Client: How does a small helical protein grip a surface of prolines, exposed backbone and scattered aromatic rings, with charged groups in between? That is the problem on this PEGA domain-containing protein from a Thermoanaerobaculia bacterium.

The target sequence is: MTSASSGSTWNSAPPAPAIHFAATFQTRRAAEFHVDPEDALVTVDGSPIGIADDWDDMGGGKQYVFPGPGEYVVQLSLAGYRTAWVKIIVGPGAKKDVVDVDTDLDEIEN

The starting minibinder, 86 residues long, is: SLSPERRRRNRELALRMLAEMDEEDRAEYLELLRESREHVAKLPPVEPVPAEEDPEGRPYRPVNNVESYDEGIAIVEREIARARAA

Co-folded model of the target and the binder:
């Protein structure tokens, strides 16, 4: 029995688990990403848009304006930290034009 | 990519949102969408996250691209034109 096969199931996705979103946010138009650490990669519905610092207005960054109403799944990730998942609901039900996505990532214990 | 049902729902939400705006608000929103489209067009090319790096295997197509903004802009432009003709 020489080794576990590298045929571990790369080409069959595990069943999608029930996602526990760290938070849900609502906005009419846009978000700012106030993430610690600020180097965390921001991914909107599978599309990386850069690091959180680029989308933090206090740091000279920009507000991320969504292309329209809808539900967006955002992943905040950084090596050495647990990935955080947030949901952003964009549409007429929100009270704010710009929402602050405040998220602190949890360091993976060593 | 988004399903046809989801695209129709999102378009309906956009029209509801626009219906709550006056002409000045719609023009402002259109300008913001256009500015964001130009900003996104200048970002480095973005590749979808590989499936093995996305443990959820998300069903959504990437939405941070020029095409998605052009779709949103077209909806707003059509509504502005319809409202002026009425």
């Amino acid at each position: 029995m020489t080794s576990a096969s590298s045929g571990s199931t790369w080409n069959s996705a595990p069943p999608a688990p029930a996602i526990h979103f760290a938070a849900t946010f609502q906005t009419r138009r846009a978000a700012e990403f106030h993430v610690d650490p600020e180097d965390a990669l921001v991914t909107v519905d599978g599309s990386p848009i850069g690091i959180a610092d680029d989308w933090d207005d206090m740091g000279g960054g920009k507000q991320y304006v969504f292309p329209g109403p809808g539900e967006y799944v955002v992943q905040l990730s950084l090596a050495g930290y647990r990935t955080a998942w947030v949901k952003i609901i964009v549409g007429p039900g929100a009270k704010k034009d710009v929402v602050d996505v405040d998220t602190d990532l949890d360091e993976i214990e060593n | 990519s988004l399903s046809p049902e989801r695209r129709r729902r999102n378009r309906e939400l956009a029209l509801r949102m626009l219906a709550e705006m006056d002409e000045e608000d719609r023009a402002e929103y259109l300008e913001l969408l256009r500015e964001s489209r130009e900003h996104v067009a200048k970002l480095p090319p973005v590749e979808p996250v590989p499936a093995e790096e996305d443990p959820e295997g998300r069903p959504y197509r990437p939405v941070n691209n020029v095409e998605s903004y052009d779709e949103g802009i077209a909806i707003v432009e059509r509504e502005i034109a319809r409202a002026r003709a009425a």

Consultant: Proline rings offer nonpolar surface, while backbone groups need well-aimed hydrogen bonds. All the structures and binding effects I describe are computed; none is measured. Each mutant is compared with the working design, meaning the best so far.

Client: Take Tyr29→Phe. The binder's Tyr29, in helix 2, lies against the target's Arg29.

Consultant: Predicted affinity is much lower, and the mutant has no reliable placement on the target. Phenylalanine keeps the ring, so the missing hydroxyl may matter, although no hydrogen bond to the target explains why.

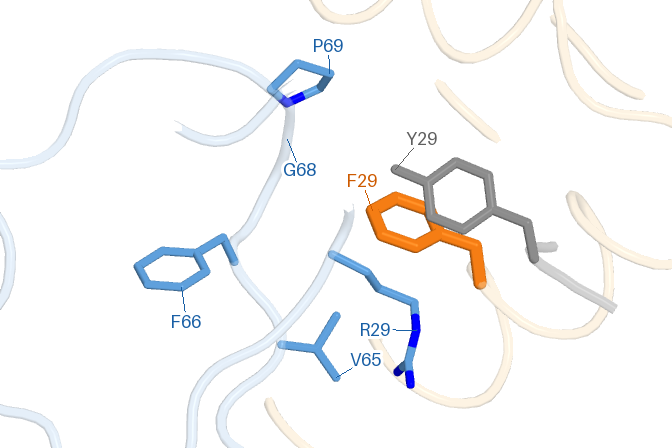
Tyr29→Phe near target Arg29 and Pro69, with the old side chain gray, the new one orange and target residues blue. Only one of the repeated predictions is pictured each time, with dashes for its possible hydrogen bonds; the text goes by what most predictions agree on, which may be fewer bonds.

Client: What about Met17→Gly? That helix 1 methionine touches the target's Pro69 and Pro92.

Consultant: It is computed to be strongly unfavorable, leaving the binding mode uncertain. Glycine removes a nonpolar bridge between the prolines and probably loosens the helix too.

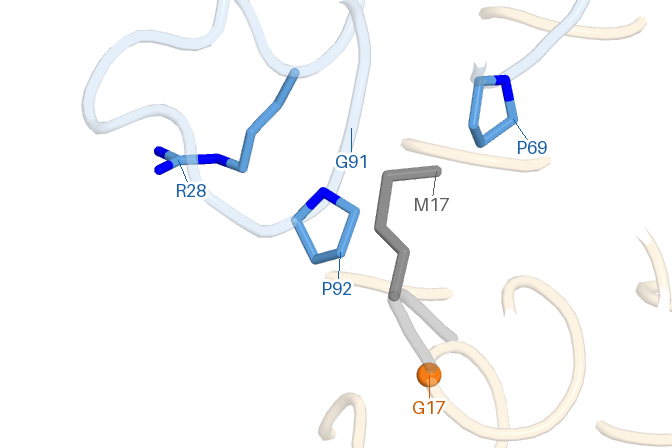
Met17→Gly laid onto the earlier pose, with target Pro69 and Pro92.

Client: In helix 3, Tyr69 hydrogen-bonds to the target's Val65 backbone and rests on its Phe66 and Pro67. How does Tyr69→Asn fare?

Consultant: Predicted affinity is far lower, with no trustworthy complex. Asparagine can form hydrogen bonds, but presumably lacks the reach and broad face of tyrosine.

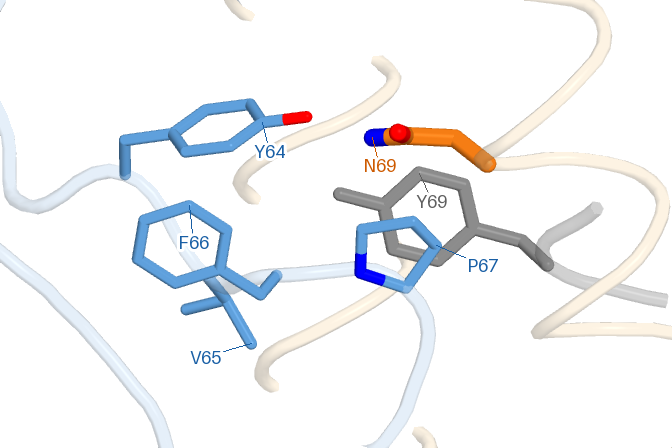
Tyr69→Asn beside target Val65, Phe66 and Pro67.

Client: And Leu33→Asn, where helix 2 meets the target's Pro67?

Consultant: That is computed to be very unfavorable, and the docking becomes doubtful. An amide of roughly leucine's size is probably a poor partner for a nonpolar proline ring.

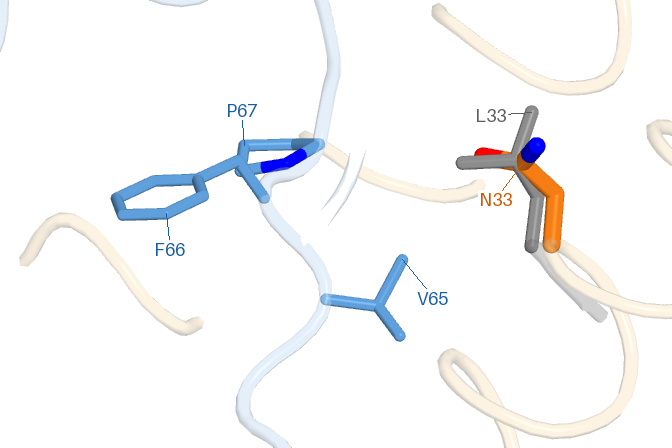
Leu33→Asn superimposed on the earlier pose, near target Phe66 and Pro67.

Client: Back at the binder tyrosine against the target's Arg29, what does Tyr29→Asn do?

Consultant: It gives much lower predicted affinity and no dependable arrangement. Polarity without the ring seems no more sufficient than the ring without its hydroxyl.

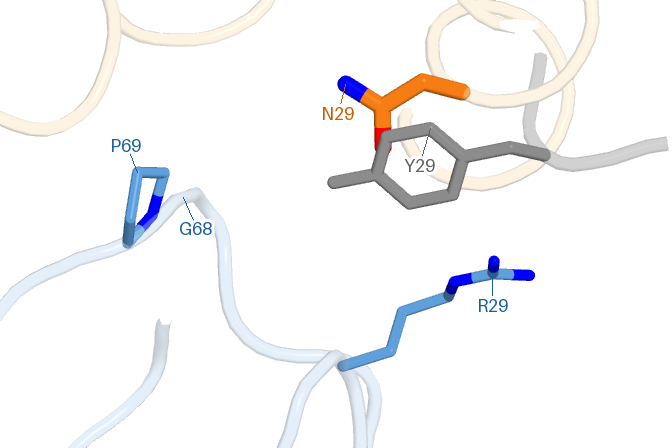
Tyr29→Asn with target Arg29, Gly68 and Pro69.

Client: Leu33→Trp puts a larger ring system where leucine touches the target's Pro67.

Consultant: The mutation is computed to be highly unfavorable, and the binder finds no convincing position. Taken with asparagine, this suggests the spot needs both nonpolar character and moderate size.

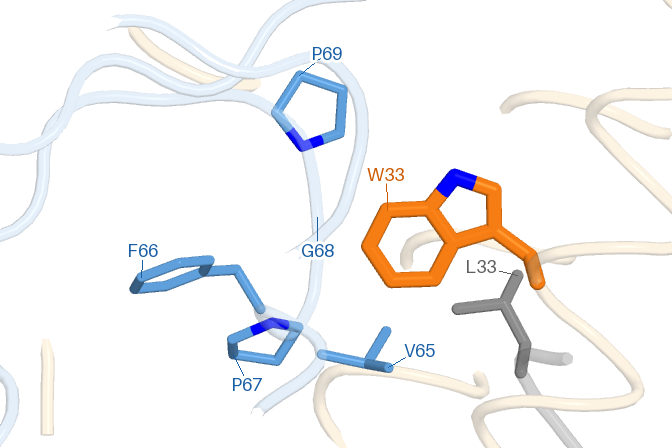
Tryptophan from Leu33→Trp beside target Phe66, Pro67 and Gly68.

Client: What of Tyr29→Gly, removing the side chain that meets the target's Arg29?

Consultant: Predicted affinity is again far lower, with the placement unresolved. All three replacements fit the inference that the whole tyrosine is needed, for contact or for the binder's own shape.

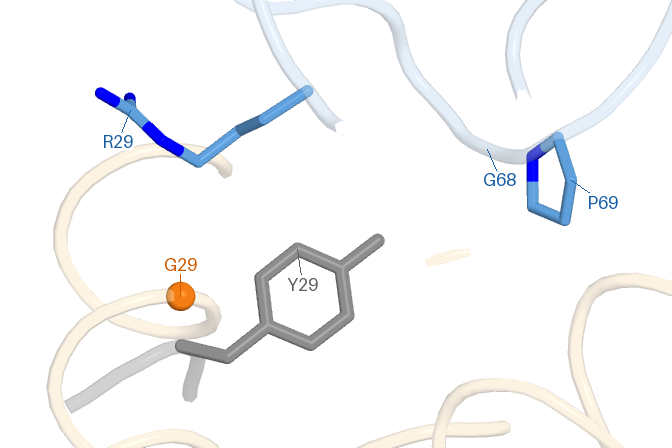
The site of Tyr29→Gly, with target Arg29 and Pro69.

Client: Tyr69→Glu changes the residue that meets the target's Val65 backbone, Phe66 and Pro67.

Consultant: It is computed to be severely unfavorable, with no credible bound structure. Like asparagine, glutamate loses the aromatic face, and it would probably put charge against nonpolar surface.

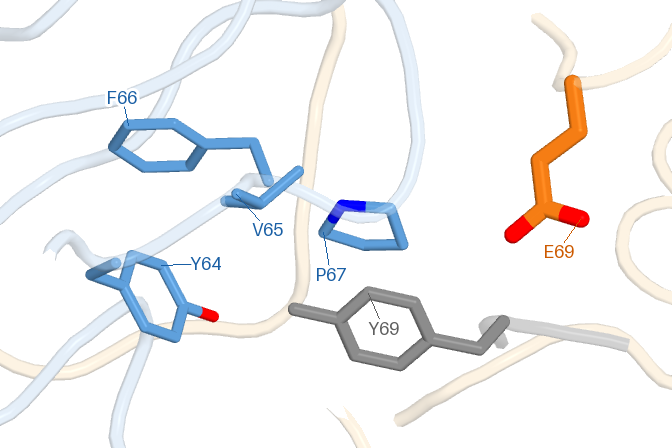
Tyr69→Glu placed on the earlier pose, by target Val65, Phe66 and Pro67.

Client: How about Asn65→Glu? The binder's Asn65, in helix 3, has no consistent contact with the target.

Consultant: Predicted affinity is higher, and this becomes the working design. The glutamate makes no lasting contact either, while binder Glu56 now approaches target Glu71, a pairing that should repel. The contacts don't explain the gain; glutamate may simply suit the helix better.

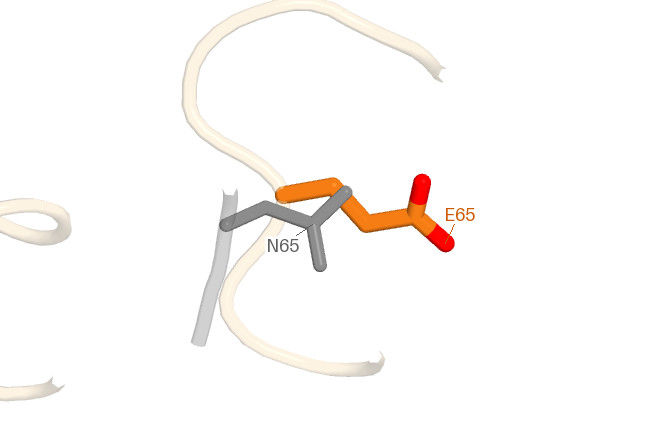
Asn65→Glu, with no target residue near enough to draw.

Client: On that background, consider Val63→Tyr. This loop valine only grazes the target's Ser47.

Consultant: Predicted affinity is much lower. Tyrosine merely brushes target Val44 and Ser47, though binder Glu65 now meets that serine. Perhaps the bulky ring disturbs the loop without finding a pocket.

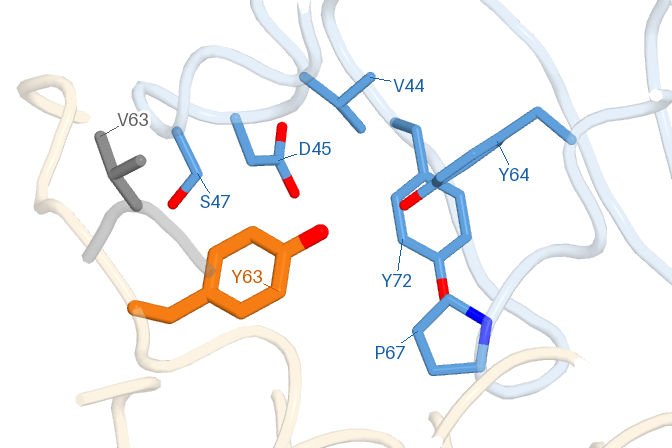
Val63→Tyr, the old binder laid onto the new pose, near target Val44, Asp45 and Ser47.

Client: What happens with Val40→Ile? Val40, in helix 2, makes no regular contact with the target.

Consultant: It is computed to be strongly favorable and joins Asn65→Glu in the working design. Isoleucine reaches the target's Trp55, and binder Glu65 settles against target Ser47. The extra methylene probably closes a gap to the indole ring while keeping valine's branched shape.

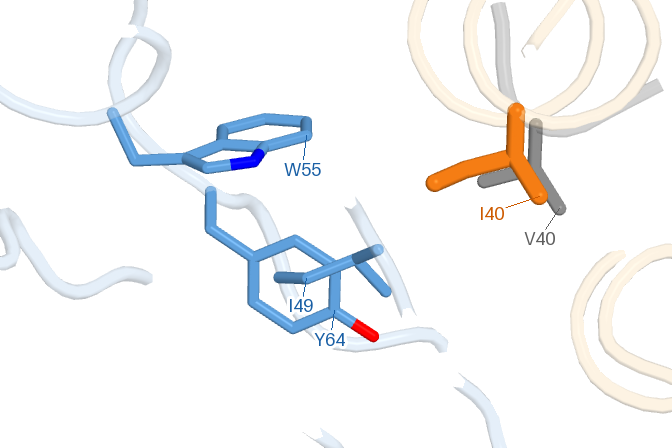
Val40→Ile with target Ile49, Trp55 and Tyr64.

Client: Ala14→Gly removes a helix 1 methyl group that sits on the target's Pro69.

Consultant: Predicted affinity ends up far lower. Glycine keeps only a faint contact with the proline. Even a methyl seems valuable in a close fit, and added helix flexibility may contribute.

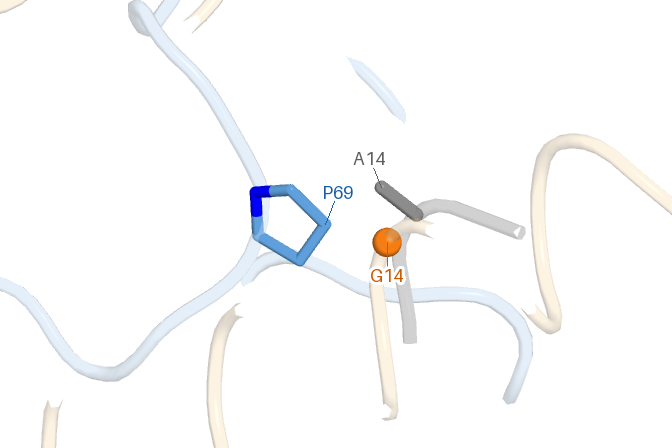
Ala14→Gly opposite target Pro69.

Client: And Asp54→Met, at a loop residue that skims the target's Trp85?

Consultant: That is computed to be unfavorable. Methionine contacts target Asp45, Val73 and Trp85, and binder Val49 meets target Gly46, forming a backbone-to-backbone hydrogen bond. However, binder Val63 loses its backbone hydrogen bond to target Ser47. The loop appears to shift at a cost exceeding what it gains.

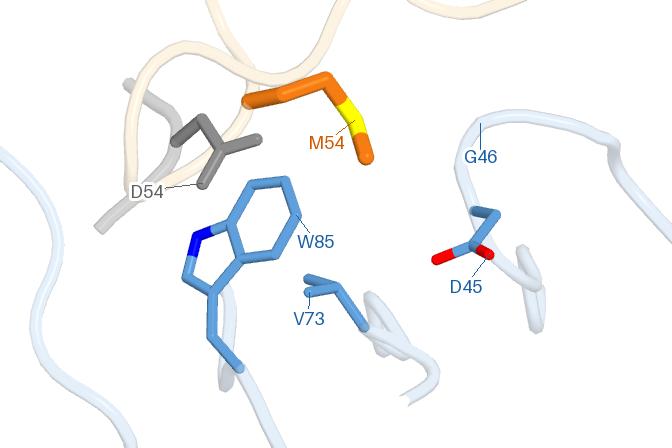
Asp54→Met among target Asp45, Gly46, Val73 and Trp85.

Client: Met21, in the loop after helix 1, lightly touches the target's Arg29. What about Met21→Ala?

Consultant: Much lower predicted affinity results, and the complex is poorly defined. So slight a contact hardly accounts for that; the methionine may support the binder's own fold.

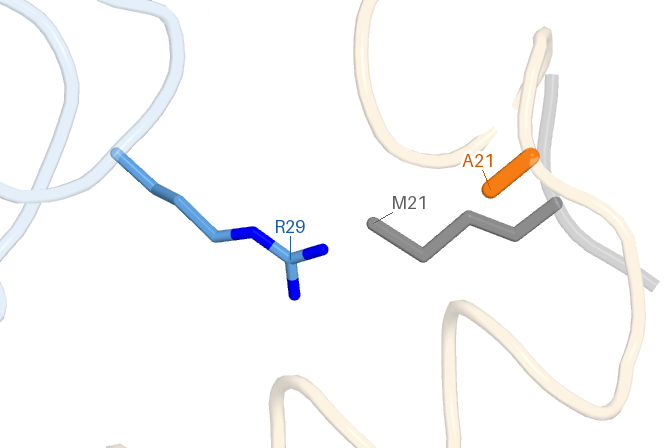
Met21→Ala next to target Arg29.

Client: Ser68→Met lengthens a helix 3 side chain lying against the target's Pro67.

Consultant: The mutation is computed to be very unfavorable. Methionine still touches the proline, but binder Val63 loses contact with target Asp45. The longer chain may push the neighboring loop out of position.

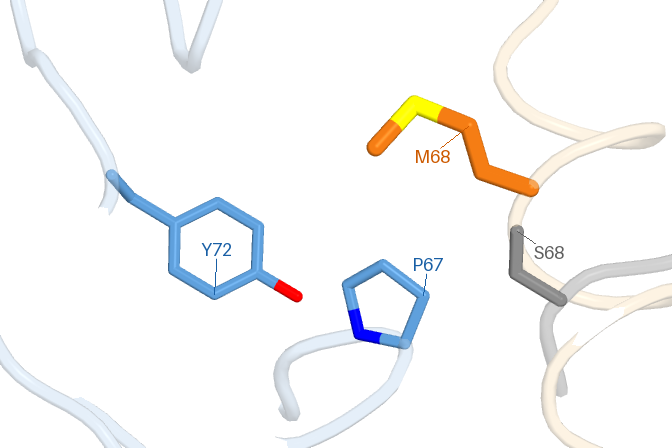
Ser68→Met near target Pro67 and Tyr72.

Client: What does Ala51→Val do? That loop alanine has no persistent partner on the target.

Consultant: Predicted affinity is essentially unchanged, so the working design keeps alanine. Valine does reach target Gln75 and Trp85, but any benefit is apparently too small to show or is offset elsewhere.

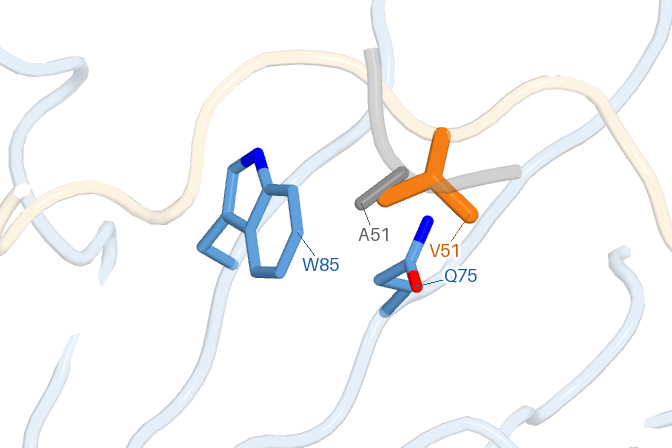
Ala51→Val with target Gln75 and Trp85.

Client: Gly72→Ala adds a methyl where helix 3 just meets the target's Pro67.

Consultant: It is computed to be highly unfavorable, and no bound arrangement can be trusted. Glycine probably allows a close approach that even a methyl obstructs.

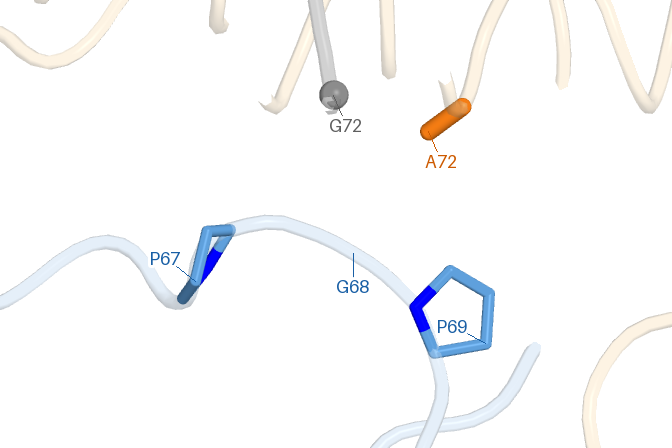
Gly72→Ala facing target Pro67, Gly68 and Pro69.

Client: How does Val49→Ile compare? This loop valine has glancing contacts with the target's Leu41 and Gln75.

Consultant: Here predicted affinity is far lower. Isoleucine instead brushes target Thr43 and Gly46, suggesting a displaced loop. The same substitution that helps at position 40 finds no firm partner here.

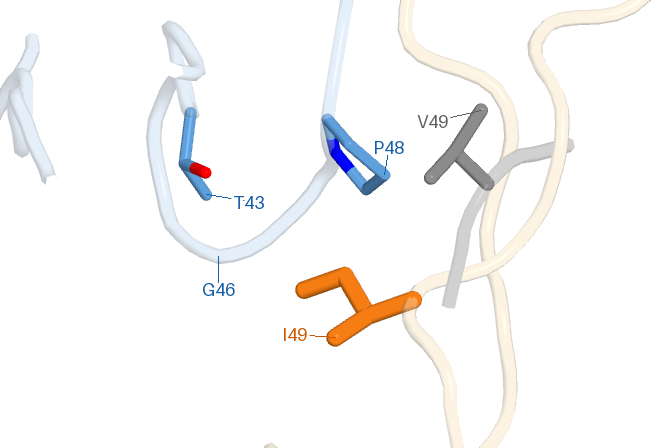
Val49→Ile, with the old binder superimposed on the new pose, by target Thr43, Gly46 and Pro48.

Client: And Glu20→Ala? The helix 1 glutamate has a marginal contact with the target's Pro92.

Consultant: That is computed to be strongly unfavorable, with the binder's position left in doubt. The contacts offer little explanation, though interactions within the binder could be involved.

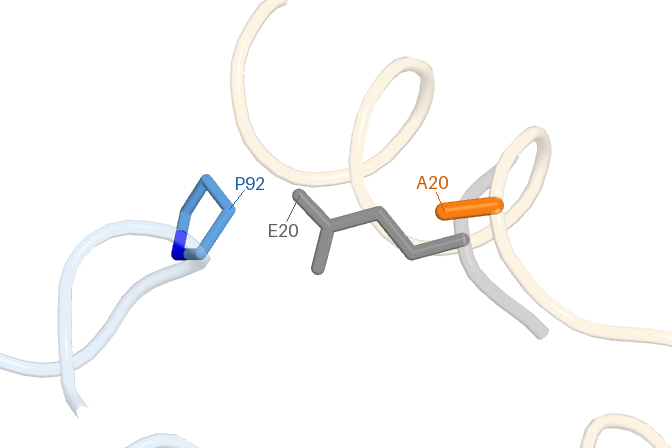
Glu20→Ala overlaid on the earlier pose, beside target Pro92.

Client: Which design comes out best?

Consultant: The one carrying Val40→Ile + Asn65→Glu. Its predicted affinity is much higher than the starting design's, and its interface is modelled with confidence.

Its sequence is: SLSPERRRRNRELALRMLAEMDEEDRAEYLELLRESREHIAKLPPVEPVPAEEDPEGRPYRPVNEVESYDEGIAIVEREIARARAA

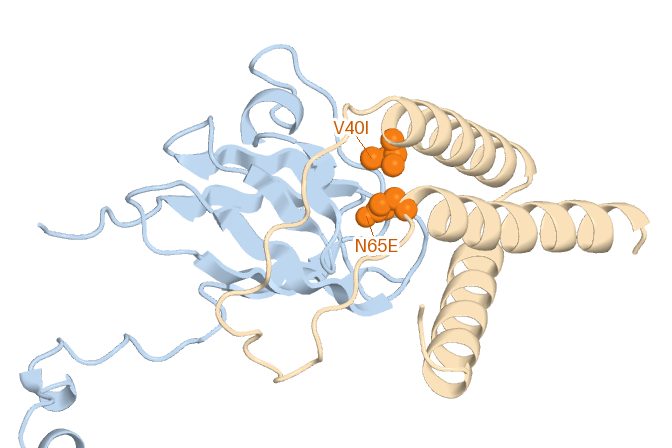
The final complex, target pale blue and binder pale orange, with side chains that differ from the start as orange spheres.

Client: So what does this target want from a binder?

Consultant: The predictions favor closely fitted nonpolar cover for its prolines. Binder Leu13, Ala14 and Met17 cover target Pro69, with Leu13, Arg16 and Met17 at target Pro92. Around target Pro67, they favor a medium-sized nonpolar residue at binder position 33, small serine at 68, glycine at 72, and tyrosine at 69, which also bonds to the target's backbone. Binder Tyr29 appears to need both ring and hydroxyl beside target Arg29.

They also favor isoleucine at binder position 40, joining His39 against target Trp55, and glutamate at 65, for less clear reasons. The binder's long loop extends the modelled interface: Pro55 lies on target Ile19, Phe21 and Trp85, Glu56 forms a salt bridge with target Lys87, and Val63 makes a backbone hydrogen bond to target Ser47.

They argue against replacing the nonpolar proline contacts with polar groups or glycine, adding bulk near target Pro67 or at binder positions 49 and 63, and trimming binder Glu20 or Met21 just because they touch so little. A new contact is no guarantee of higher predicted affinity, especially when it costs an existing one.